The starting design is a 122-residue nanobody aimed at adenosylcobinamide kinase from Eubacteriales. The structures and outcomes described here all come from computation, and no affinity has been measured. Residues are numbered sequentially along each chain, without an antibody numbering scheme.

Target sequence: MIFITGGQAQGKTEFAYSFFQDKDIAAADGRCSGYGEALEAELILHLECYVLRLMQEGTDPAVFAGELIEKNGGAVVVADEIGCGIVPADAFAREYREKDGRVCQKIAAFSDEVYRVVCGLGSRIK

Starting nanobody: QVQLVESGGGSVQPGESLRLSCQASGRDSGLSRMAWYRQAPGKQRELVARILKRGYAKYGDSAWGRFTISRDNTRNTVYLQMTSLNVEDTAVYYCNGRTMPRGLRGRAEDYWGRGTQVTVSS

Predicted complex (target, then binder):
């Protein structure tokens, strides 16, 4: 697994494409795609949105992270960083930040390589 | 290295069926995806169908409802069952296989067959 993280709009998706020879990619987007699609996708976009949706549905996001590792351990995974900066006052936003952080830790620990993208530049941190 | 060899192409009449096969060989232990593409004269290459390792398939618009992709992972073979063929299906059909980044392999790698001609004419 390749895990790619960074701030919103830093060019993570274009950096993820650099792991493929062309852009005909089986992608699942956490903003709109089903959870089952993510288990077979080549590229997973917006992992943080899958976490949010699972929390809103009352499902443990860590279970989903475990399924990704077990069933789709070769995927390229992209997530926006949401755990940086001022701690949110809202209880749900704090819980989201915590659960997303735990999911990202689990994915990063499994991944062979982890990148942080800043201004379109990918830096290998694992 | 992975080598892809297509077979089953030929000339048929409109309304007939063909089954294409593509066998993967070489020392690479697995393909994450296999796919069929086609290129008609004067047109760009287009996706016909793709199938992921666990059987999830996607079809291009031109193939929808008429073609079925399948794979046999034990034989490293992908099939395209084509039915209700028409003259617009005349093209060179290419097999594609992909490996995903893992372990020491730093990026996805695509492999292509030489293609097999399918001709539909009356």
């Amino acid at each position: 697994m390749i895990f790619i993280t960074g701030g919103q709009a830093q060019g993570k998706t274009e950096f993820a494409y650099s792991f493929f020879q062309d852009k005909d990619i089986a992608a699942a987007d956490g903003r709109c795609s089903g959870y089952g699609e993510a288990l077979e996708a080549e590229l997973i976009l917006h992992l943080e949105c899958y976490v949010l949706r699972l929390m809103q549905e009352g499902t443990d996001p860590a279970v989903f992270a475990g399924e990704l590792i077990e069933k789709n351990g070769g995927a390229v995974v992209v997530a926006d960083e949401i755990g940086c900066g001022i701690v949110p006052a809202d209880a749900f936003a704090r819980e989201y930040r915590e659960k997303d952080g735990r999911v990202c830790q689990k994915i990063a620990a499994f991944s062979d390589e982890v990148y942080r993208v800043v201004c379109g530049l990918g830096s290998r941190i694992k | 290295q992975v080598q892809l060899v297509e077979s089953g192409g030929g000339s048929v009449q409109p309304g007939e069926s063909l089954r294409l096969s593509c066998q993967a060989s070489g020392r690479d232990s697995g393909l994450s995806r296999m796919a069929w593409y086609r290129q008609a004269p004067g047109k760009q290459r287009e996706l016909v169908a793709r199938i992921l390792k666990r059987g999830y398939a996607k079809y291009g618009d031109s193939a929808w409802g008429r073609f079925t992709i399948s794979r046999d992972n034990t034989r490293n073979t992908v099939y395209l069952q084509m039915t209700s063929l028409n003259v617009e299906d005349t093209a060179v059909y290419y097999c594609n296989g992909r490996t995903m980044p893992r372990g020491l392999r730093g990026r996805a790698e695509d492999y292509w067959g030489r293609g097999t001609q399918v001709t539909v004419s009356s």

The nanobody sits across a largely acidic surface. R33 in its first binding loop, CDR1, forms salt bridges with target D24 and E42, while R98 in CDR3 pairs with target D22 and E42. CDR2 rests against the target's A26 and E40, and the rest of CDR3 reaches over its I2, F19 and F20. Each candidate below makes one or two replacements in the running best, which begins as this design.

Given R54S+G103R, the model expects greatly diminished binding. In the starting design, R54 leans on target E40 and the backbone of G103 hydrogen-bonds to target D112. The candidate has no reliable pose, so its contacts cannot tell us which replacement does the damage.

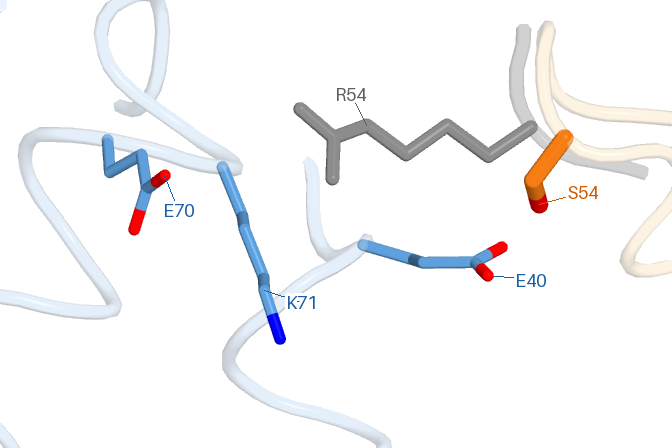
R54S is overlaid on the earlier pose near target E40, E70 and K71, with the old side chain gray, the new one orange and target residues blue. Each close-up shows one of several predicted models, with close polar atoms joined by dashes; the discussion ignores those that don't recur across predictions.

With R54L+M100I in place, the nanobody is predicted to bind better. Where R54 met only target E40, leucine also reaches the greasy L39 and adds a backbone hydrogen bond to E40. Position 100 moves from target F20 and E42 to G74, and binder K53 gains a hydrogen bond to target N72. A better hydrophobic fit may help, though the replacements share the credit. This becomes the running best.

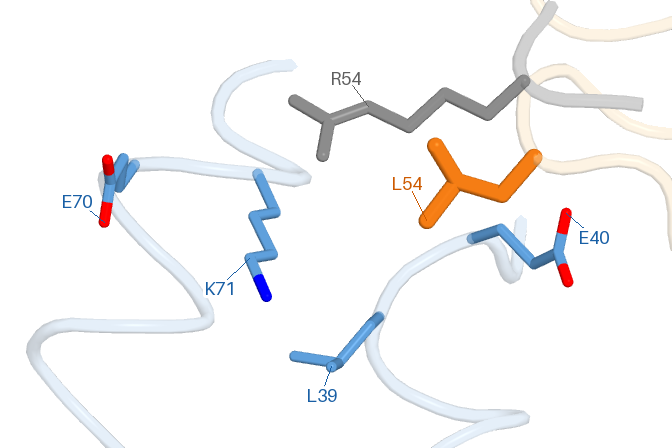
R54L is shown with target L39, E40, E70 and K71.

In terms of predicted binding, R33K+L52R is a large step backward. Lysine keeps the salt bridge to target E42 but loses D24, perhaps because its single amino group cannot span both as arginine's broad tip does. R52 also gives up leucine's contact with target A26. The pair is dropped.

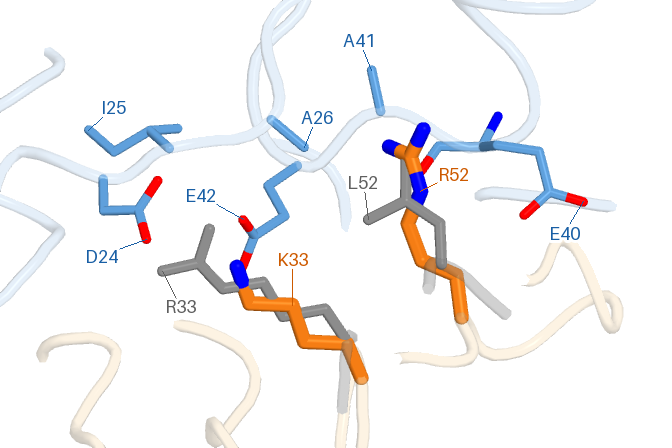
R33K and L52R are shown with target D24, A26, E40 and E42.

For R107K+D110N, the model expects improved binding. K107 adds target F20 to the contacts arginine had with S18 and F19. Binder D110 sat close to target D22, two negative charges side by side, whereas neutral asparagine hydrogen-bonds to both D22 and Q21. Relief of that repulsion is a plausible contributor, and both replacements join the running best.

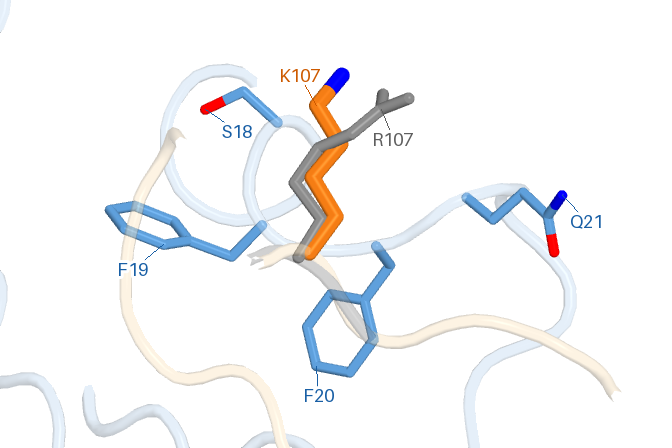
R107K is shown with target S18, F19, F20 and Q21.

The candidate with L52I+P101T is predicted to bind far worse. L52 had rested on target A26 and E40, and P101 on target I2, F19 and F20. Both new side chains branch next to the backbone, which could disturb those fits, but there is no dependable pose in which to check.

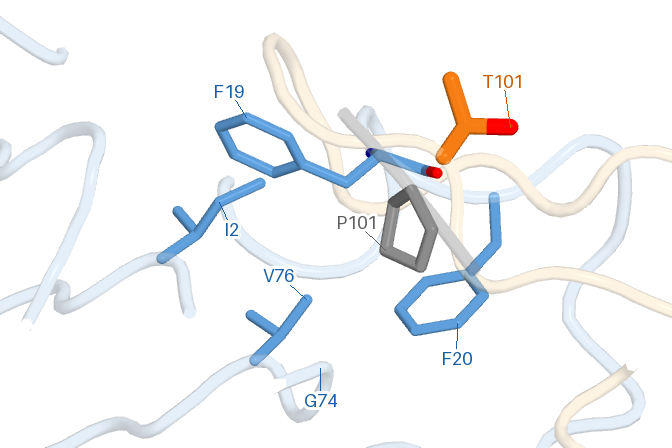
P101T is overlaid on the earlier pose near target I2, F19 and F20.

S32R+L104Y is a step backward in predicted binding. R32 trades serine's hydrogen bond with target E42 for bonds to N72 and the A41 backbone. L104 nestled among target S18, F19 and Y115, but tyrosine keeps only F19 and adds a backbone bond to E113. The new polar contacts apparently fail to repay what is lost.

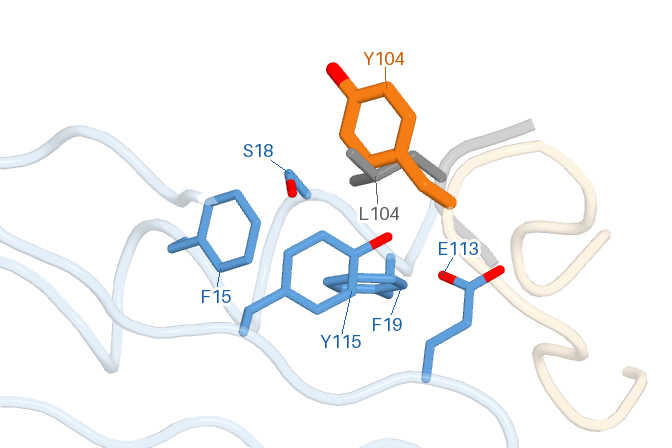
L104Y is shown with target S18, F19, E113 and Y115.

Given R33Q+N110Y, the model expects much weaker binding. Uncharged glutamine loses both of R33's salt bridges and only grazes target E42. Y110 still hydrogen-bonds to target D22 but lets go of Q21. Removing a positive charge from this acidic patch looks costly, although it is not tested alone.

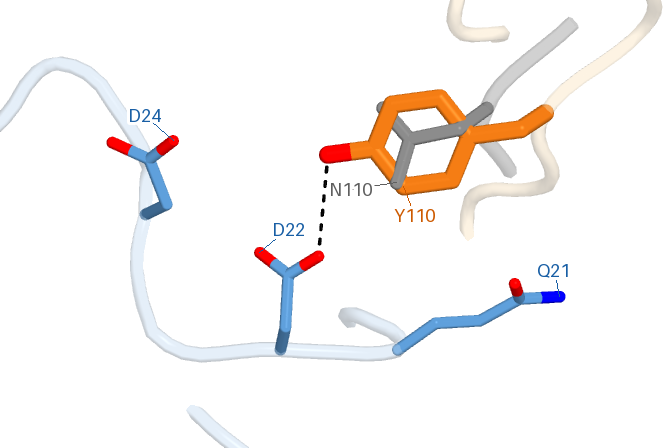
N110Y is shown with target Q21, D22 and D24.

With L54A+K107R, the nanobody is predicted to bind worse. Alanine loses target L39 and the backbone bond to E40, while the restored R107 loses target F20. Neighboring binder residues K53 and G55 also shed hydrogen bonds, suggesting that CDR2 sits less snugly. L54 and K107 stay.

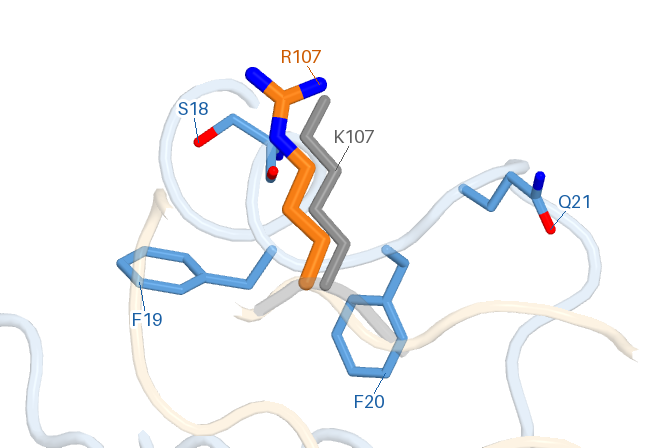
K107R is shown with target S18, F19, F20 and Q21.

On predicted binding, K53N+R102Y falls behind the running best. The long lysine lay against target E40 and reached N72, whereas asparagine hardly meets E40 and misses N72. Position 102 only brushes target I2 and E113 with either side chain, so the visible loss is mostly in CDR2.

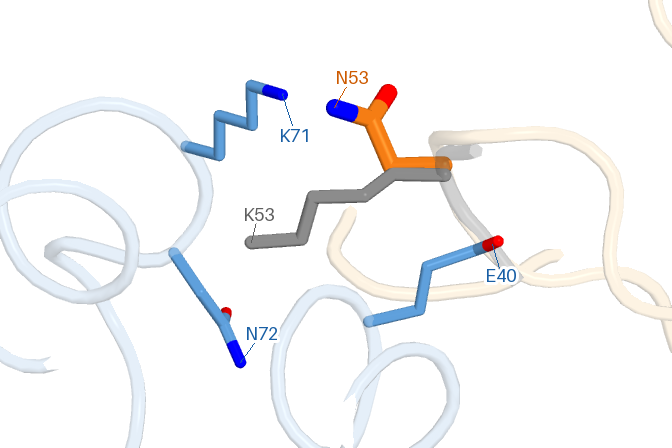
K53N is shown with target E40, K71 and N72.

From L104G alone, the model expects sharply diminished binding. Removing the side chain erases the packing against target S18, F19 and Y115, leaving a backbone hydrogen bond to E113. Farther away, binder R33 loses its salt bridge to target E42. This single replacement suggests that leucine helps seat the whole interface.

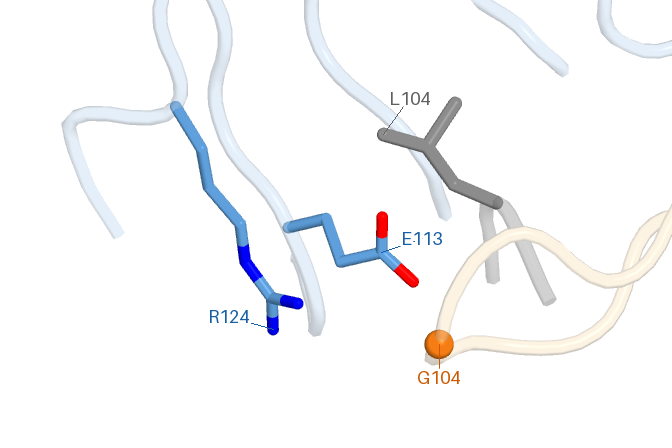
L104G is shown near target E113 and R124, with the old binder overlaid on the new pose.

Carrying Y56S, the nanobody is predicted to bind better. Serine keeps both the backbone hydrogen bond and the packing that tyrosine made with target E40, so the ring appears dispensable. Elsewhere, binder E109 gains contact with target Q21, while P101 and N110 each lose a contact. These shifts do not clearly explain the gain. Y56S enters the running best.

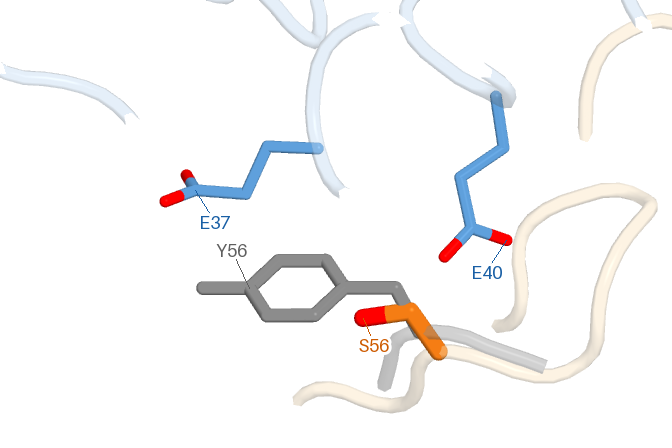
Y56S is shown with target E37 and E40.

P101G+A108T is a major setback for predicted binding. Proline covered target I2 and F19, but glycine scarcely reaches I2. T108 keeps much of alanine's hold on target F19 through Q21, yet binder L104 slips off target S18 and F19. Losing proline's rigid ring may loosen the loop, though threonine could contribute too.

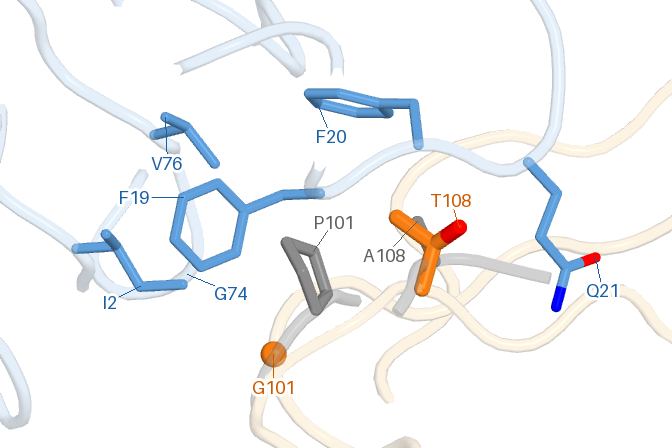
P101G and A108T are shown with target I2, F19, F20 and Q21.

Given L52M, the model expects essentially unaltered binding. Methionine rests on target A26 and E40 just as leucine does, so a flexible hydrophobic side chain of similar size seems to serve equally well. The running best keeps leucine.

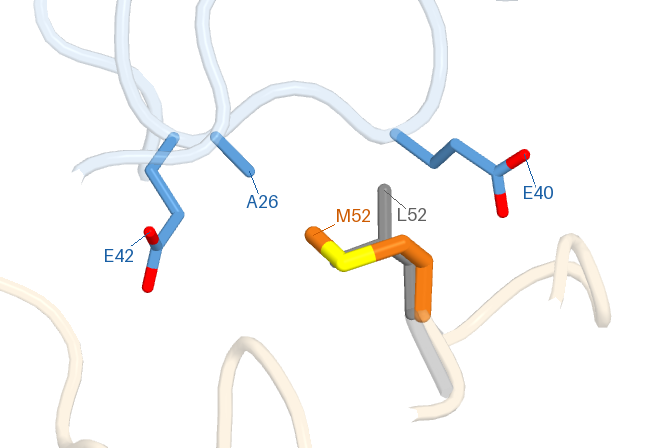
L52M is shown with target A26, E40 and E42.

With L52N+G55R, the nanobody is predicted to bind much worse. Polar N52 loses target A26. R55 gives up glycine's backbone bond to target E40 and finds no lasting partner, while binder K53 comes away from target E40 and N72. A positive charge near an acidic surface seems of little use unless the geometry lets it pair.

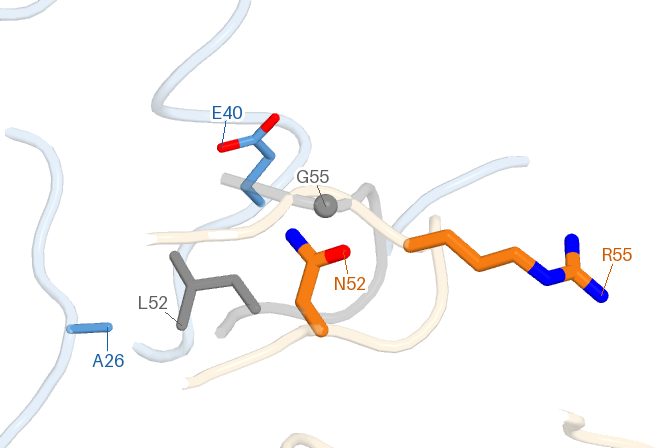
L52N and G55R are shown with target A26 and E40.

In predicted binding, L52G+L104R lands far below the running best. Glycine abandons target A26 and makes only marginal contact with E40. R104 still lies against target F19 and Y115, swapping S18 for F15, but it brings a charge into an aromatic patch. Either replacement could account for the loss.

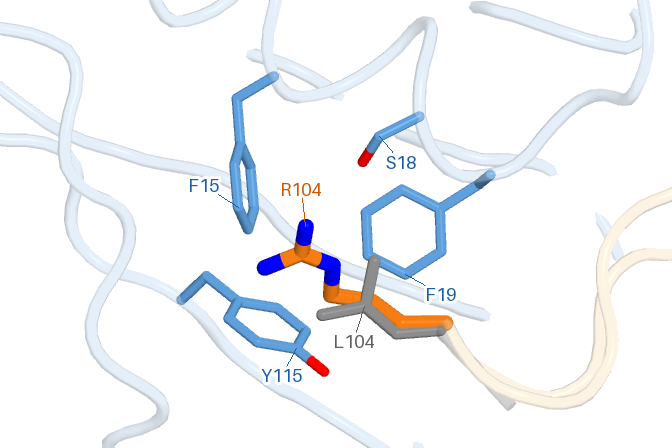
L104R is shown with target F15, S18, F19 and Y115.

For L54N+P101E, the model expects a steep drop in binding. Both replacements put polar groups where nonpolar ones met hydrophobic partners, target L39 for position 54 and target I2 and F19 for position 101. That mismatch is only a possible cause, since the candidate settles into no trustworthy pose.

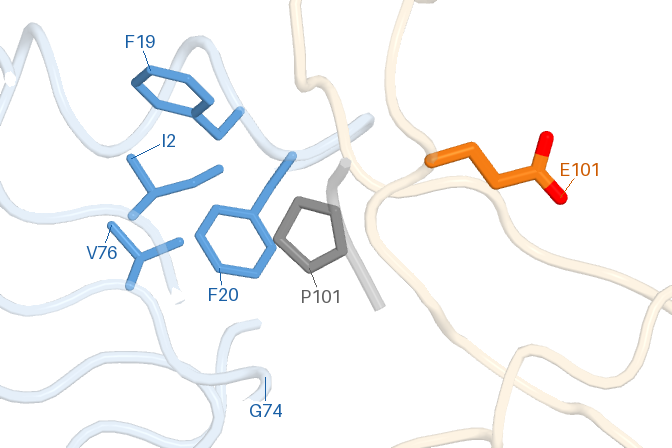
P101E is overlaid on the earlier pose near target I2, F19 and F20.

With R98Q alone, the nanobody is predicted to bind far worse. Arginine bridged target D22 and E42 and bonded to the D24 backbone, whereas glutamine keeps just a hydrogen bond to E42. Binder R33 switches from target D24 to D22, apparently without making up the difference. Arginine's charge and reach both seem to matter here.

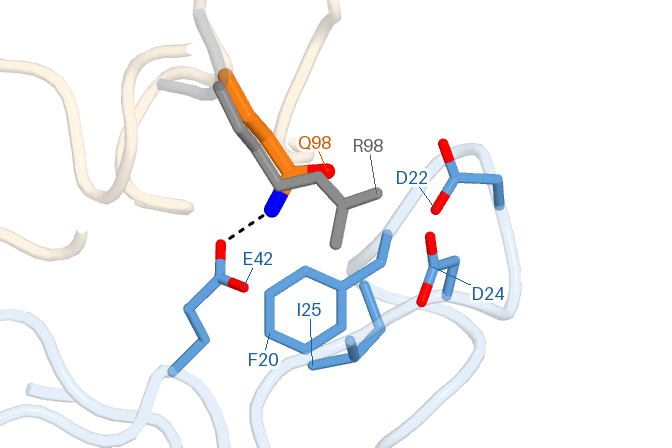
R98Q is shown with target D22, D24 and E42.

S32H+R98N is a step down in predicted binding. N98 likewise keeps only a hydrogen bond to target E42, and binder R33 again shifts to target D22. H32 bonds to target N72 and the E40 backbone, while binder K53 loses both of those residues. Histidine might soften the loss of arginine, but this pair cannot establish that.

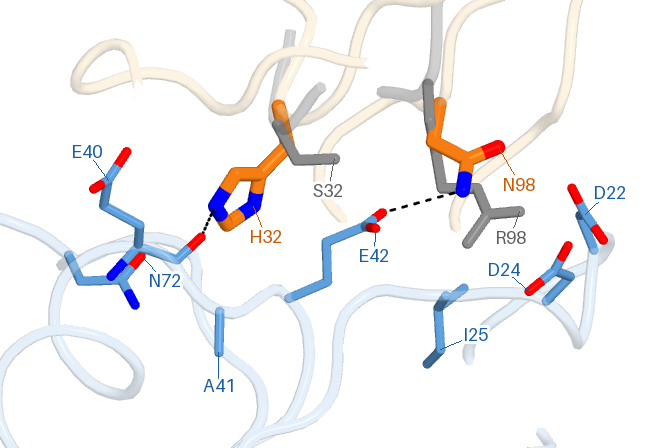
S32H and R98N are shown with target D22, D24, E40, E42 and N72.

The best design overall carries R54L+Y56S+M100I+R107K+D110N. It has a confidently modelled interface and is predicted to bind far better than the starting nanobody.

Final nanobody: QVQLVESGGGSVQPGESLRLSCQASGRDSGLSRMAWYRQAPGKQRELVARILKLGSAKYGDSAWGRFTISRDNTRNTVYLQMTSLNVEDTAVYYCNGRTIPRGLRGKAENYWGRGTQVTVSS

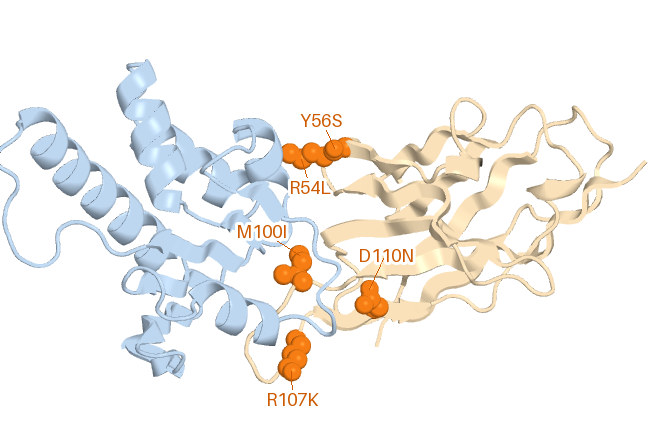
The final complex has the target in pale blue, the binder in pale orange and the side chains that differ from the start as orange spheres.

Against this target, the predictions favor arginines at binder positions 33 and 98, each bridging two acids in the target's D22, D24 and E42 cluster. At that cluster's edge they favor neutral N110 together with K107, which lies across target S18, F19 and F20. They also favor compact nonpolar side chains, P101 and L104, on the patch formed by target I2, F19 and Y115. The evidence is most direct for R98 and L104, each of which is replaced on its own.

Along CDR2, the preferred arrangement is leucine or methionine at 52 over target A26, lysine at 53 reaching target N72, and leucine at 54 against target L39. G55 and a small S56 offer their backbones to target E40. The predictions argue against shortening or neutralizing the two arginines, placing an acid beside target D22, or trading the hydrophobic contacts for glycine or polar side chains.